# Interface mutations in a minibinder against a DUF2383 domain-containing protein

The target was a DUF2383 domain-containing protein.

Target sequence: MSYKTVRELFEHVGRWQKRVEEFCEDVADRSANDRTSAMMNYFAGHERELGRILNEYPKTERAGVLDTWIQHTSEDDVRTFFQKADLDPDQPLDEATATVVEFDDRLRDMYRTLSESSQVPPRVQAVFQNLLEAQEWQTLRNSWSASDSEQYSEGVA

Starting binder sequence: SERLKRVLKVGAKYDPELAEVYEAFSEGELDEELERLLKRFVKANIRRFEAAGIDVVKEVEEEEEEE

Folding the sequences together gives this model.
């Protein structure tokens, strides 16, 4: 049985998210259809933000969490997806969209599995739970913060 | 397909980046391929909102019932 650190997993995920971002941008740039281009640019923006959150996480965590060993097989569903996925930006747009959605689903499933695994220490489980939750909350907080901070505060004061 | 567009419009209240997608899809007819694409996109976003405690489908249904 082979192991890897949480740090190594984050490095792999960051590279995968960057590849998906670039794939979405390439599809968007080649599309003659504004609807498809807008959708792919949205996906690219989402992957970019998820990658930014992941890259900022080591700055806020103690080194002991990142150096924790987890089973090498923890990333297998995502890794296998990339080995079989066609990231060719010339493929049919329906297939490109399905590829992006499936990547996001498999990544979320990986985080959920690690957050619930009895073979992962509780403090590391909490990191993966926070990653899963922070992605959802960060999107909502950005929306709420923009609304809350500018329009109503100025009107009241 | 009009329901799918309404979900995007409601979702844009919570995720402003969806507004660009909504505007691109807001007018004109959708062929079968674009409708399938939009459906997958909307389903993925519904799941994201549900995880955050927001039921955009219910909000759309409530708006439809007020007519």
């Amino acid at each position: 049985m082979s192991y890897k650190t949480v740090r190594e997993l984050f490095e792999h995920v960051g590279r995968w998210q960057k590849r998906v971002e670039e794939f979405c941008e390439d599809v968007a740039d080649r599309s003659a259809n504004d609807r498809t281009s807008a959708m792919m640019n949205y996906f690219a923006g989402h992957e970019r933000e998820l990658g930014r959150i992941l890259n900022e996480y080591p700055k806020t965590e103690r080194a002991g969490v990142l150096d924790t060993w987890i089973q090498h097989t923890s990333e297998d569903d995502v890794r296998t997806f990339f080995q079989k996925a066609d990231l060719d930006p010339d493929q049919p747009l329906d297939e490109a969209t399905a590829t992006v959605v499936e990547f996001d689903d498999r990544l979320r499933d990986m985080y959920r599995t690690l957050s619930e695994s009895s073979q992962v220490p509780p403090r590391v489980q909490a990191v993966f739970q926070n990653l899963l939750e922070a992605q959802e909350w960060q999107t909502l907080r950005n929306s709420w913060s923009a609304s809350d901070s500018e329009q109503y505060s100025e009107g009241v004061a | 397909s009009e329901r799918l567009k309404r979900v995007l419009k409601v979702g844009a209240k919570y995720d402003p980046e969806l507004a660009e997608v909504y505007e691109a899809f807001s007018e004109g007819e959708l062929d079968e391929e674009l409708e399938r694409l939009l459906k997958r996109f909307v389903k993925a976003n519904i799941r994201r909102f549900e995880a955050a405690g927001i039921d955009v489908v219910k909000e759309v249904e409530e708006e439809e019932e007020e007519e």

All structures and mutational effects described here were computed, and none was measured experimentally.

## The binder's helices and adjoining loops

The first design introduced L34K/A44D into binder helix 3. L34 had grazed target N33, R35 and T36, whereas A44 had no steady partner. The pair was predicted to be deleterious, so the starting sequence remained the template. No reliable binding mode emerged. Repulsion between the lysine and target R35 may have contributed, although neither mutation was tested alone.

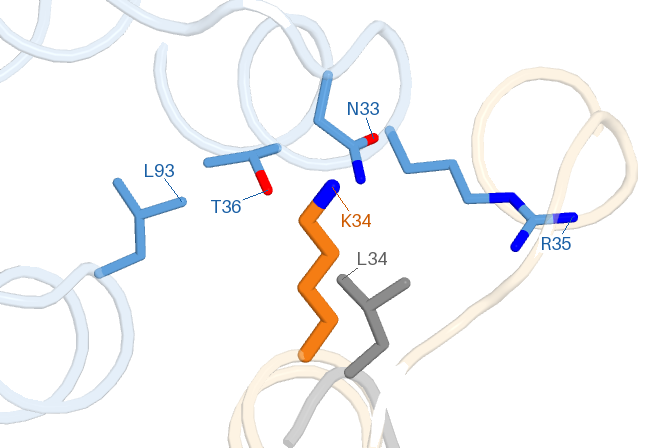
Binder L34K near target N33, R35, T36 and L93, with the old side chain gray, the new one orange and target residues blue. Each close-up shows one of several predicted models, with close polar atoms joined by dashes; the text counts only contacts that most of the models share.

L38N replaced a helix 3 leucine in marginal contact with target M39. The modelled interaction became weaker, and the binder could not be placed with confidence. So slight a contact hardly explained this; the leucine may instead have supported the binder's own fold.

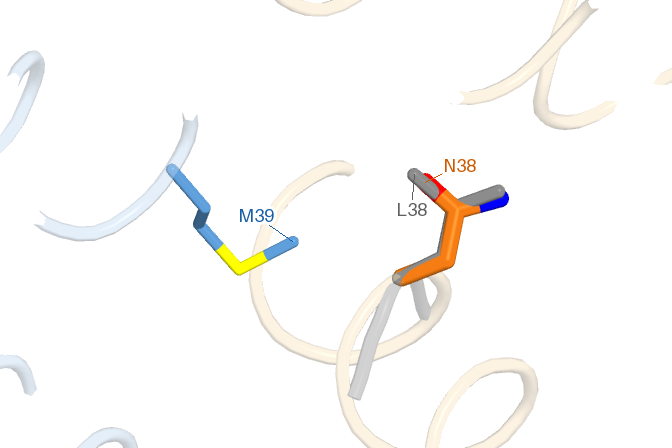
Binder L38N beside target M39.

In helix 2, L18Q/F25Q altered the leucine lying against target Y42 and the phenylalanine covering target R35 and M39. Predicted binding was reduced, with no well-defined complex. Polar glutamines probably substituted poorly for hydrophobic packing at one or both sites.

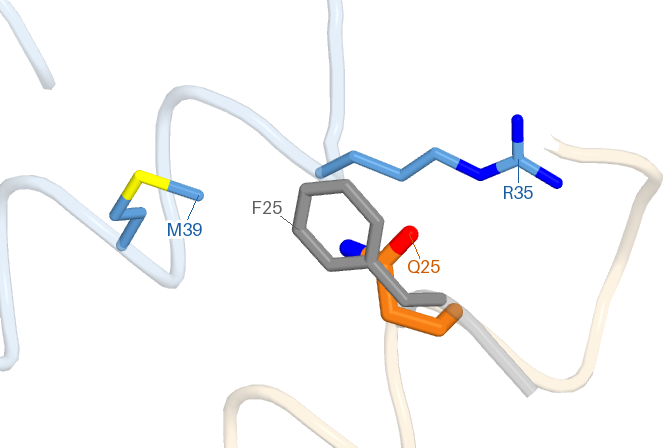
Binder F25Q beside target R35 and M39.

I54A shortened a loop residue that had rested on target L140. It was computed to be favorable and entered the template. A54 had no steady contact, but the binder shifted: its A44 met target F43, and its R48 replaced its N45 as a hydrogen-bond partner of target Y42. The benefit probably arose from this repositioning.

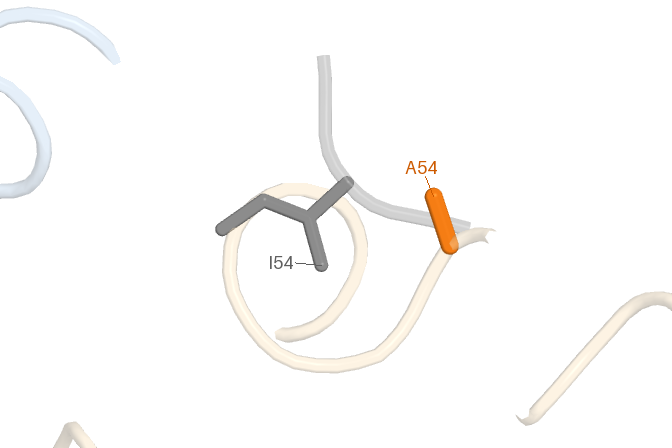
Binder I54A, with no target residue near enough to be drawn.

## The surface around target Y42

D15N changed a loop aspartate that hydrogen-bonded to target Y42. By the model, this design was far less likely to bind, and it adopted no dependable orientation. Because asparagine is nearly the same size, the result suggested a need for the charged carboxylate, a stronger acceptor for the tyrosine hydroxyl.

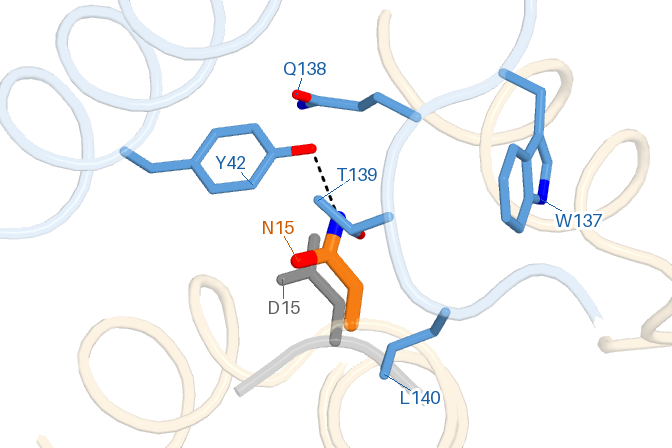
Binder D15N with target Y42 and W137 to L140.

The next design was D15N/A24V/N45Q. In the template, binder D15 and N45 contacted target Y42, while A24 lay against target R35 and bonded to it through the backbone. Predicted binding was greatly reduced, and no convincing complex formed. D15N alone could have accounted for this, leaving the other effects unresolved.

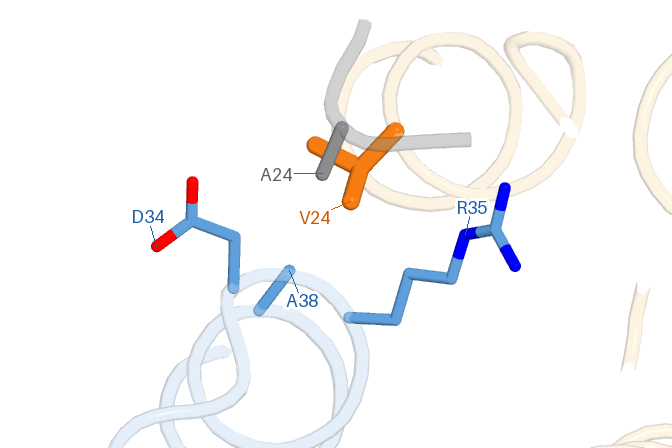
Binder A24V near target D34, R35 and A38.

N45Q was then tested alone, lengthening the helix 3 amide that leaned on target Y42. It was computed to be unfavorable. Q45 hydrogen-bonded to the tyrosine, but the binder moved, and its V21, A44 and R48 lost packing against target M39, F43 and Y42, respectively. The new contacts, including a salt bridge from binder R47 to target D105, apparently did not compensate.

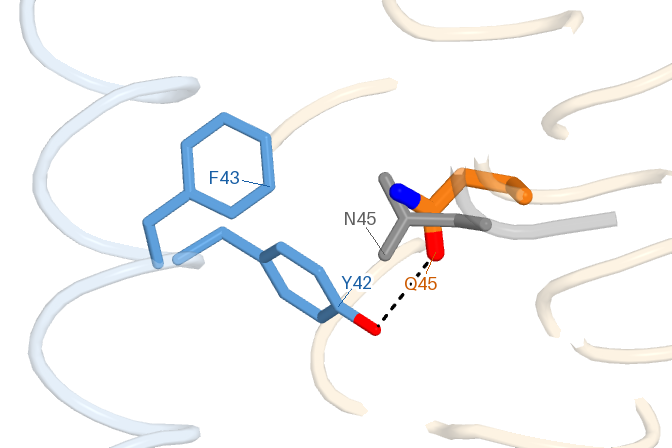
Binder N45Q beside target Y42 and F43.

L18W/F41I enlarged the leucine against target Y42 and shrank the phenylalanine that spanned target M39, Y42 and F43. The modelled interaction became much weaker, leaving the binder's position uncertain. Crowding by tryptophan, loss of the phenyl ring, or both may have spoiled the hydrophobic fit.

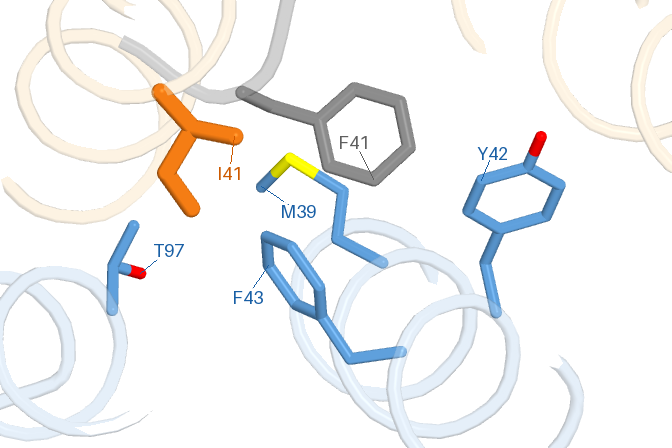
Binder F41I among target M39, Y42, F43 and T97.

P16I/E20Q/N45Q altered a proline with no steady target contact, a glutamate that brushed target A38, and the asparagine against target Y42. The combination was predicted to be strongly deleterious and gave no reliable arrangement. Beyond the earlier cost of N45Q, the contacts offered little explanation, though removing proline may have disturbed the start of binder helix 2.

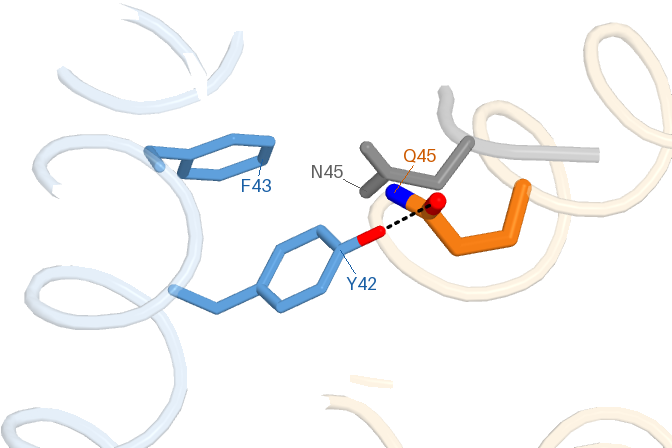
Binder N45Q, from P16I/E20Q/N45Q, near target Y42 and F43.

R48L replaced a helix 3 arginine that hydrogen-bonded to target Y42 and H46 and lay against both, as well as target W137. Predicted binding fell sharply, and no clear binding mode remained. Leucine offered hydrophobic surface but presumably lacked the necessary reach and hydrogen-bond donors.

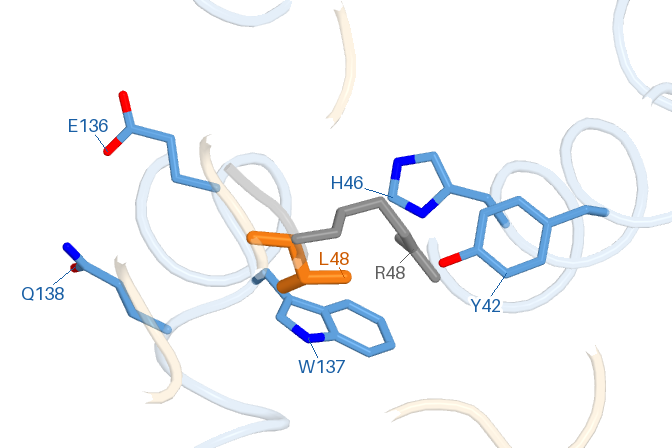
Binder R48L with target Y42, H46 and E136 to Q138.

Y14L/N45M/A51E followed. Y14, in binder helix 1, had no steady partner, N45 rested on target Y42, and A51, in helix 3, grazed target R141. The design was computed to be highly unfavorable. In the shifted complex, L14 skimmed target S143 and M45 made no lasting contact. E51 formed a salt bridge with target R108 but also approached target E136. Charge repulsion and lost packing around target Y42 may have outweighed the gain.

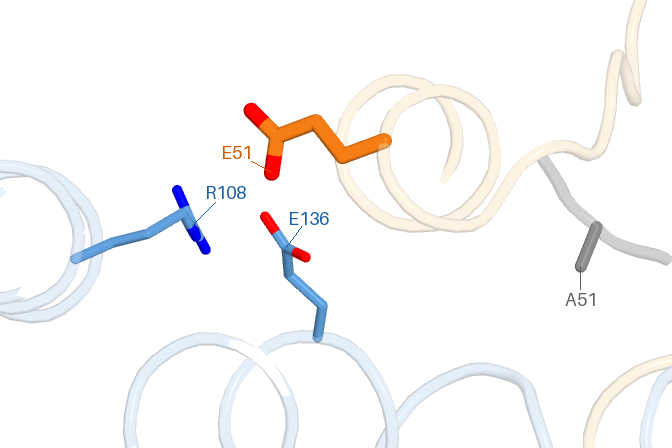
Binder A51E near target R108 and E136.

## The patch around target L93 and D94, and binder helix 2

L37A trimmed a helix 3 leucine that sat against target L93 and D94. Predicted binding was improved, and the mutation joined I54A in the template. Alanine kept both contacts while the binder resettled, bringing its Y14, L30 and E33 against target W144, R35 and P92, respectively. Some contacts elsewhere were lost, but the smaller side chain probably permitted a better overall fit.

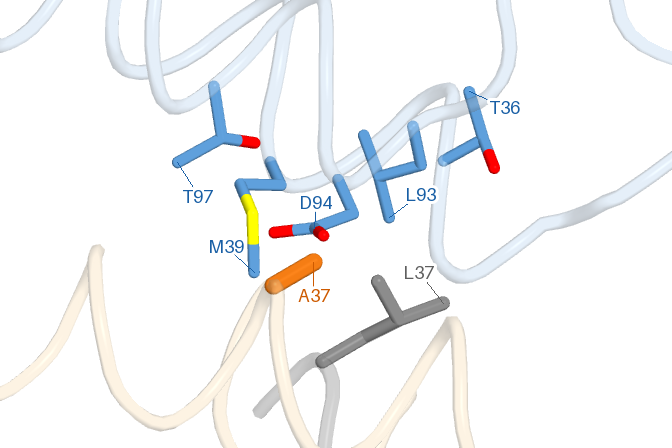
Binder L37A among target T36, M39, L93, D94 and T97.

E17Q removed the charge from a helix 2 residue lying on target Y42. It was predicted to be neutral and was not retained. Glutamine preserved the packing, suggesting that this contact depended little on charge.

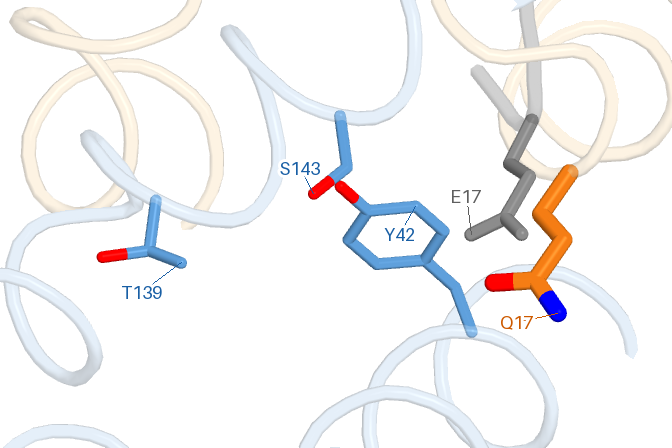
Binder E17Q near target Y42, T139 and S143.

D15P/L18H/E20M changed the aspartate and leucine that engaged target Y42, together with the glutamate at the edge of target A38. The model made binding far less likely and found no trustworthy placement. Proline could not reproduce the aspartate's hydrogen bond, and histidine made a hydrophobic contact more polar; either could have been responsible.

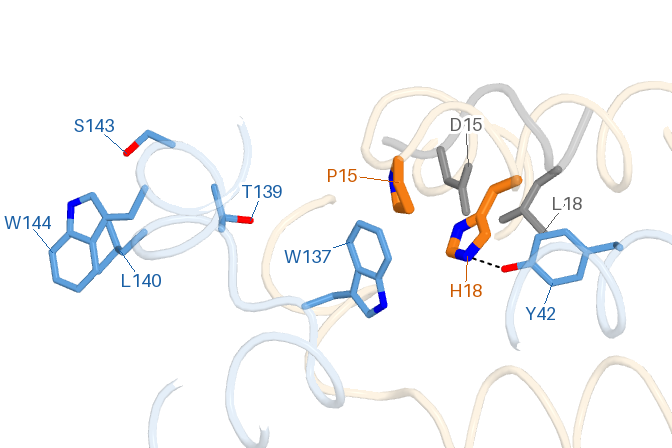
Binder D15P and L18H near target Y42, W137, L140 and W144.

In helix 3, E33K/L34M replaced a glutamate that contacted target P92 and hydrogen-bonded to the backbone of target L93, and a leucine that skimmed target N33, R35 and L93. Predicted binding was essentially unchanged, and the template was kept. K33 only brushed target D94, whereas M34 settled against target R35 and L93, so loss and gain may have cancelled.

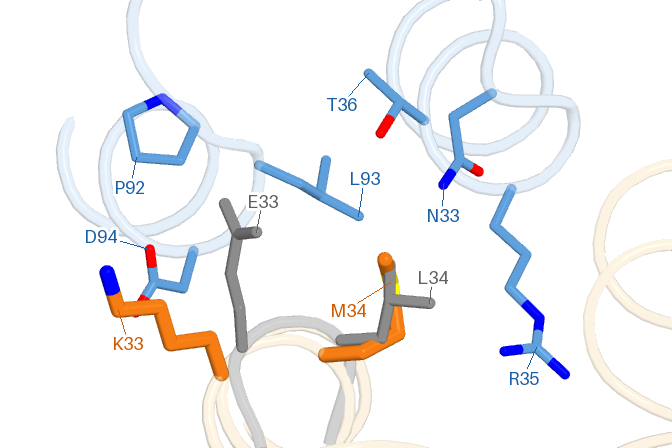
Binder E33K and L34M near target N33, R35 and P92 to D94.

A24V/R40I altered the alanine on target R35 and a helix 3 arginine that formed a salt bridge with target D94 while lying along target T97 and A98. The modelled interaction became stronger, and both mutations were carried forward. V24 kept its backbone hydrogen bond and also reached target A38, while I40 packed against target D94, T97 and A98. Added nonpolar packing plausibly outweighed the lost salt bridge, though the individual contributions were not separated.

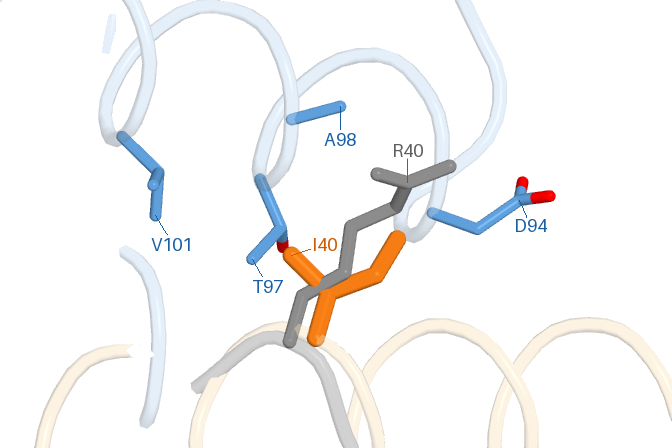
Binder R40I beside target D94, T97, A98 and V101.

## Polar contacts at target Y42 and R35

D15N was revisited in this template, where the aspartate both hydrogen-bonded to and rested against target Y42. The mutation was predicted to be deleterious. A defined complex persisted, but N15 merely grazed target Y42 and Q138, again pointing to a role for the carboxylate.

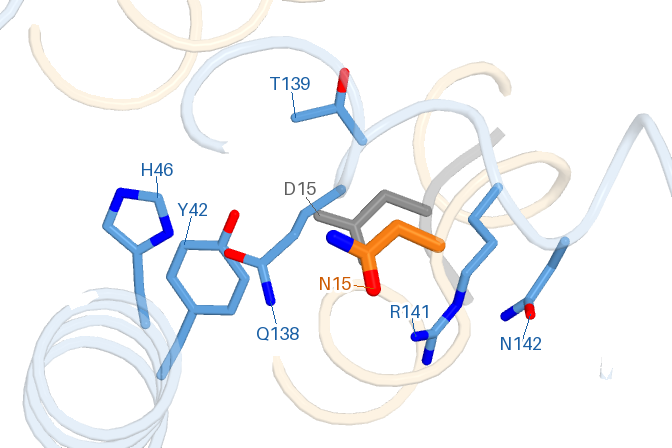
Binder D15N near target Y42, H46, Q138 and T139.

D15N/E17D/A52L changed the acidic residues on target Y42 and a helix 3 alanine in faint contact with target E136. Predicted binding was greatly reduced. D17 still met the tyrosine, but N15 lacked the hydrogen bond, L52 scarcely reached target L140, and binder A51 lost its packing on target E136. The bulkier leucine may have compounded the cost of D15N, although it was not isolated.

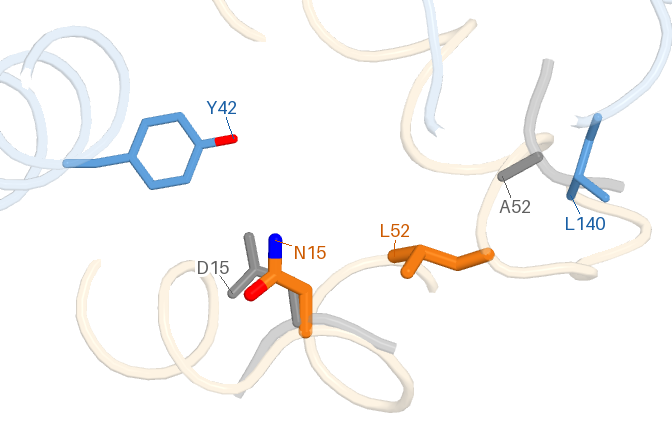
Binder D15N and A52L with target Y42 and L140.

E17D/L34E/N45Q involved the glutamate against target Y42, the leucine now resting on target R35, and the asparagine that by this stage only skimmed target Y42. The combination was predicted to be beneficial and became the template. E34 formed a salt bridge with target R35 and a hydrogen bond to target N33, while D17 and Q45 kept their predecessors' contacts. Charge complementarity was therefore the likeliest, though unproven, explanation. N45Q, unfavorable earlier, may have been tolerated because its position had become peripheral.

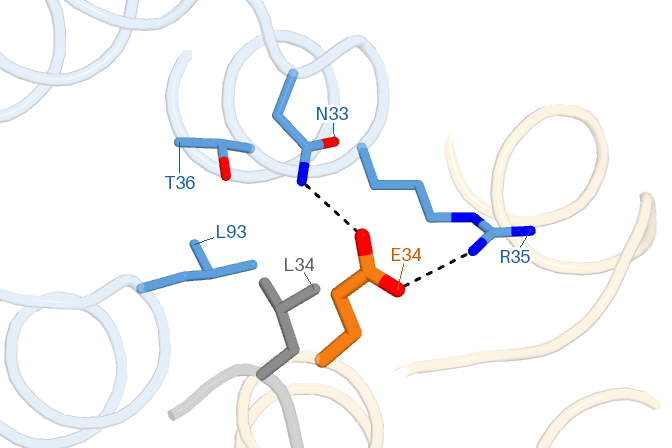
Binder L34E near target N33, R35, T36 and L93.

## The interface as a whole

The best design carried E17D/A24V/L34E/L37A/R40I/N45Q/I54A. By the model, it was far more likely to bind than the starting binder, and its interface was predicted with confidence.

Final binder sequence: SERLKRVLKVGAKYDPDLAEVYEVFSEGELDEEEERALKIFVKAQIRRFEAAGADVVKEVEEEEEEE

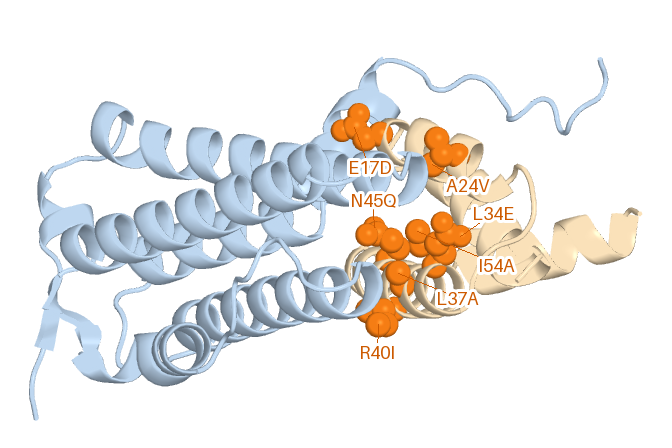
The final complex, with the target pale blue, the binder pale orange and side chains that differ from the start as orange spheres.

The predictions favored a hydrophobic center, with binder L18, V21, F25 and F41 covering target M39, Y42 and F43, flanked by aspartate at binder position 15 and arginine at 48. Those flanking residues had the clearest support from single mutations, although R48 ultimately engaged target W137 and the Q135 backbone. Target R35 was best served by backbone hydrogen bonds from binder positions 24, 27 and 29 and, judging from combined mutations, by valine at 24 and glutamate at 34. Along target L93 to V101, the preferred designs had alanine at binder position 37 and isoleucine at 40. Alanine was also favored at 54, whereas 17 tolerated an acid or an amide.

The predictions argued against replacing binder D15 or R48 and, less directly, against polar residues in the hydrophobic center or like charges beside target R35 and E136. A new hydrogen bond or salt bridge did not by itself ensure better predicted binding when packing was lost elsewhere.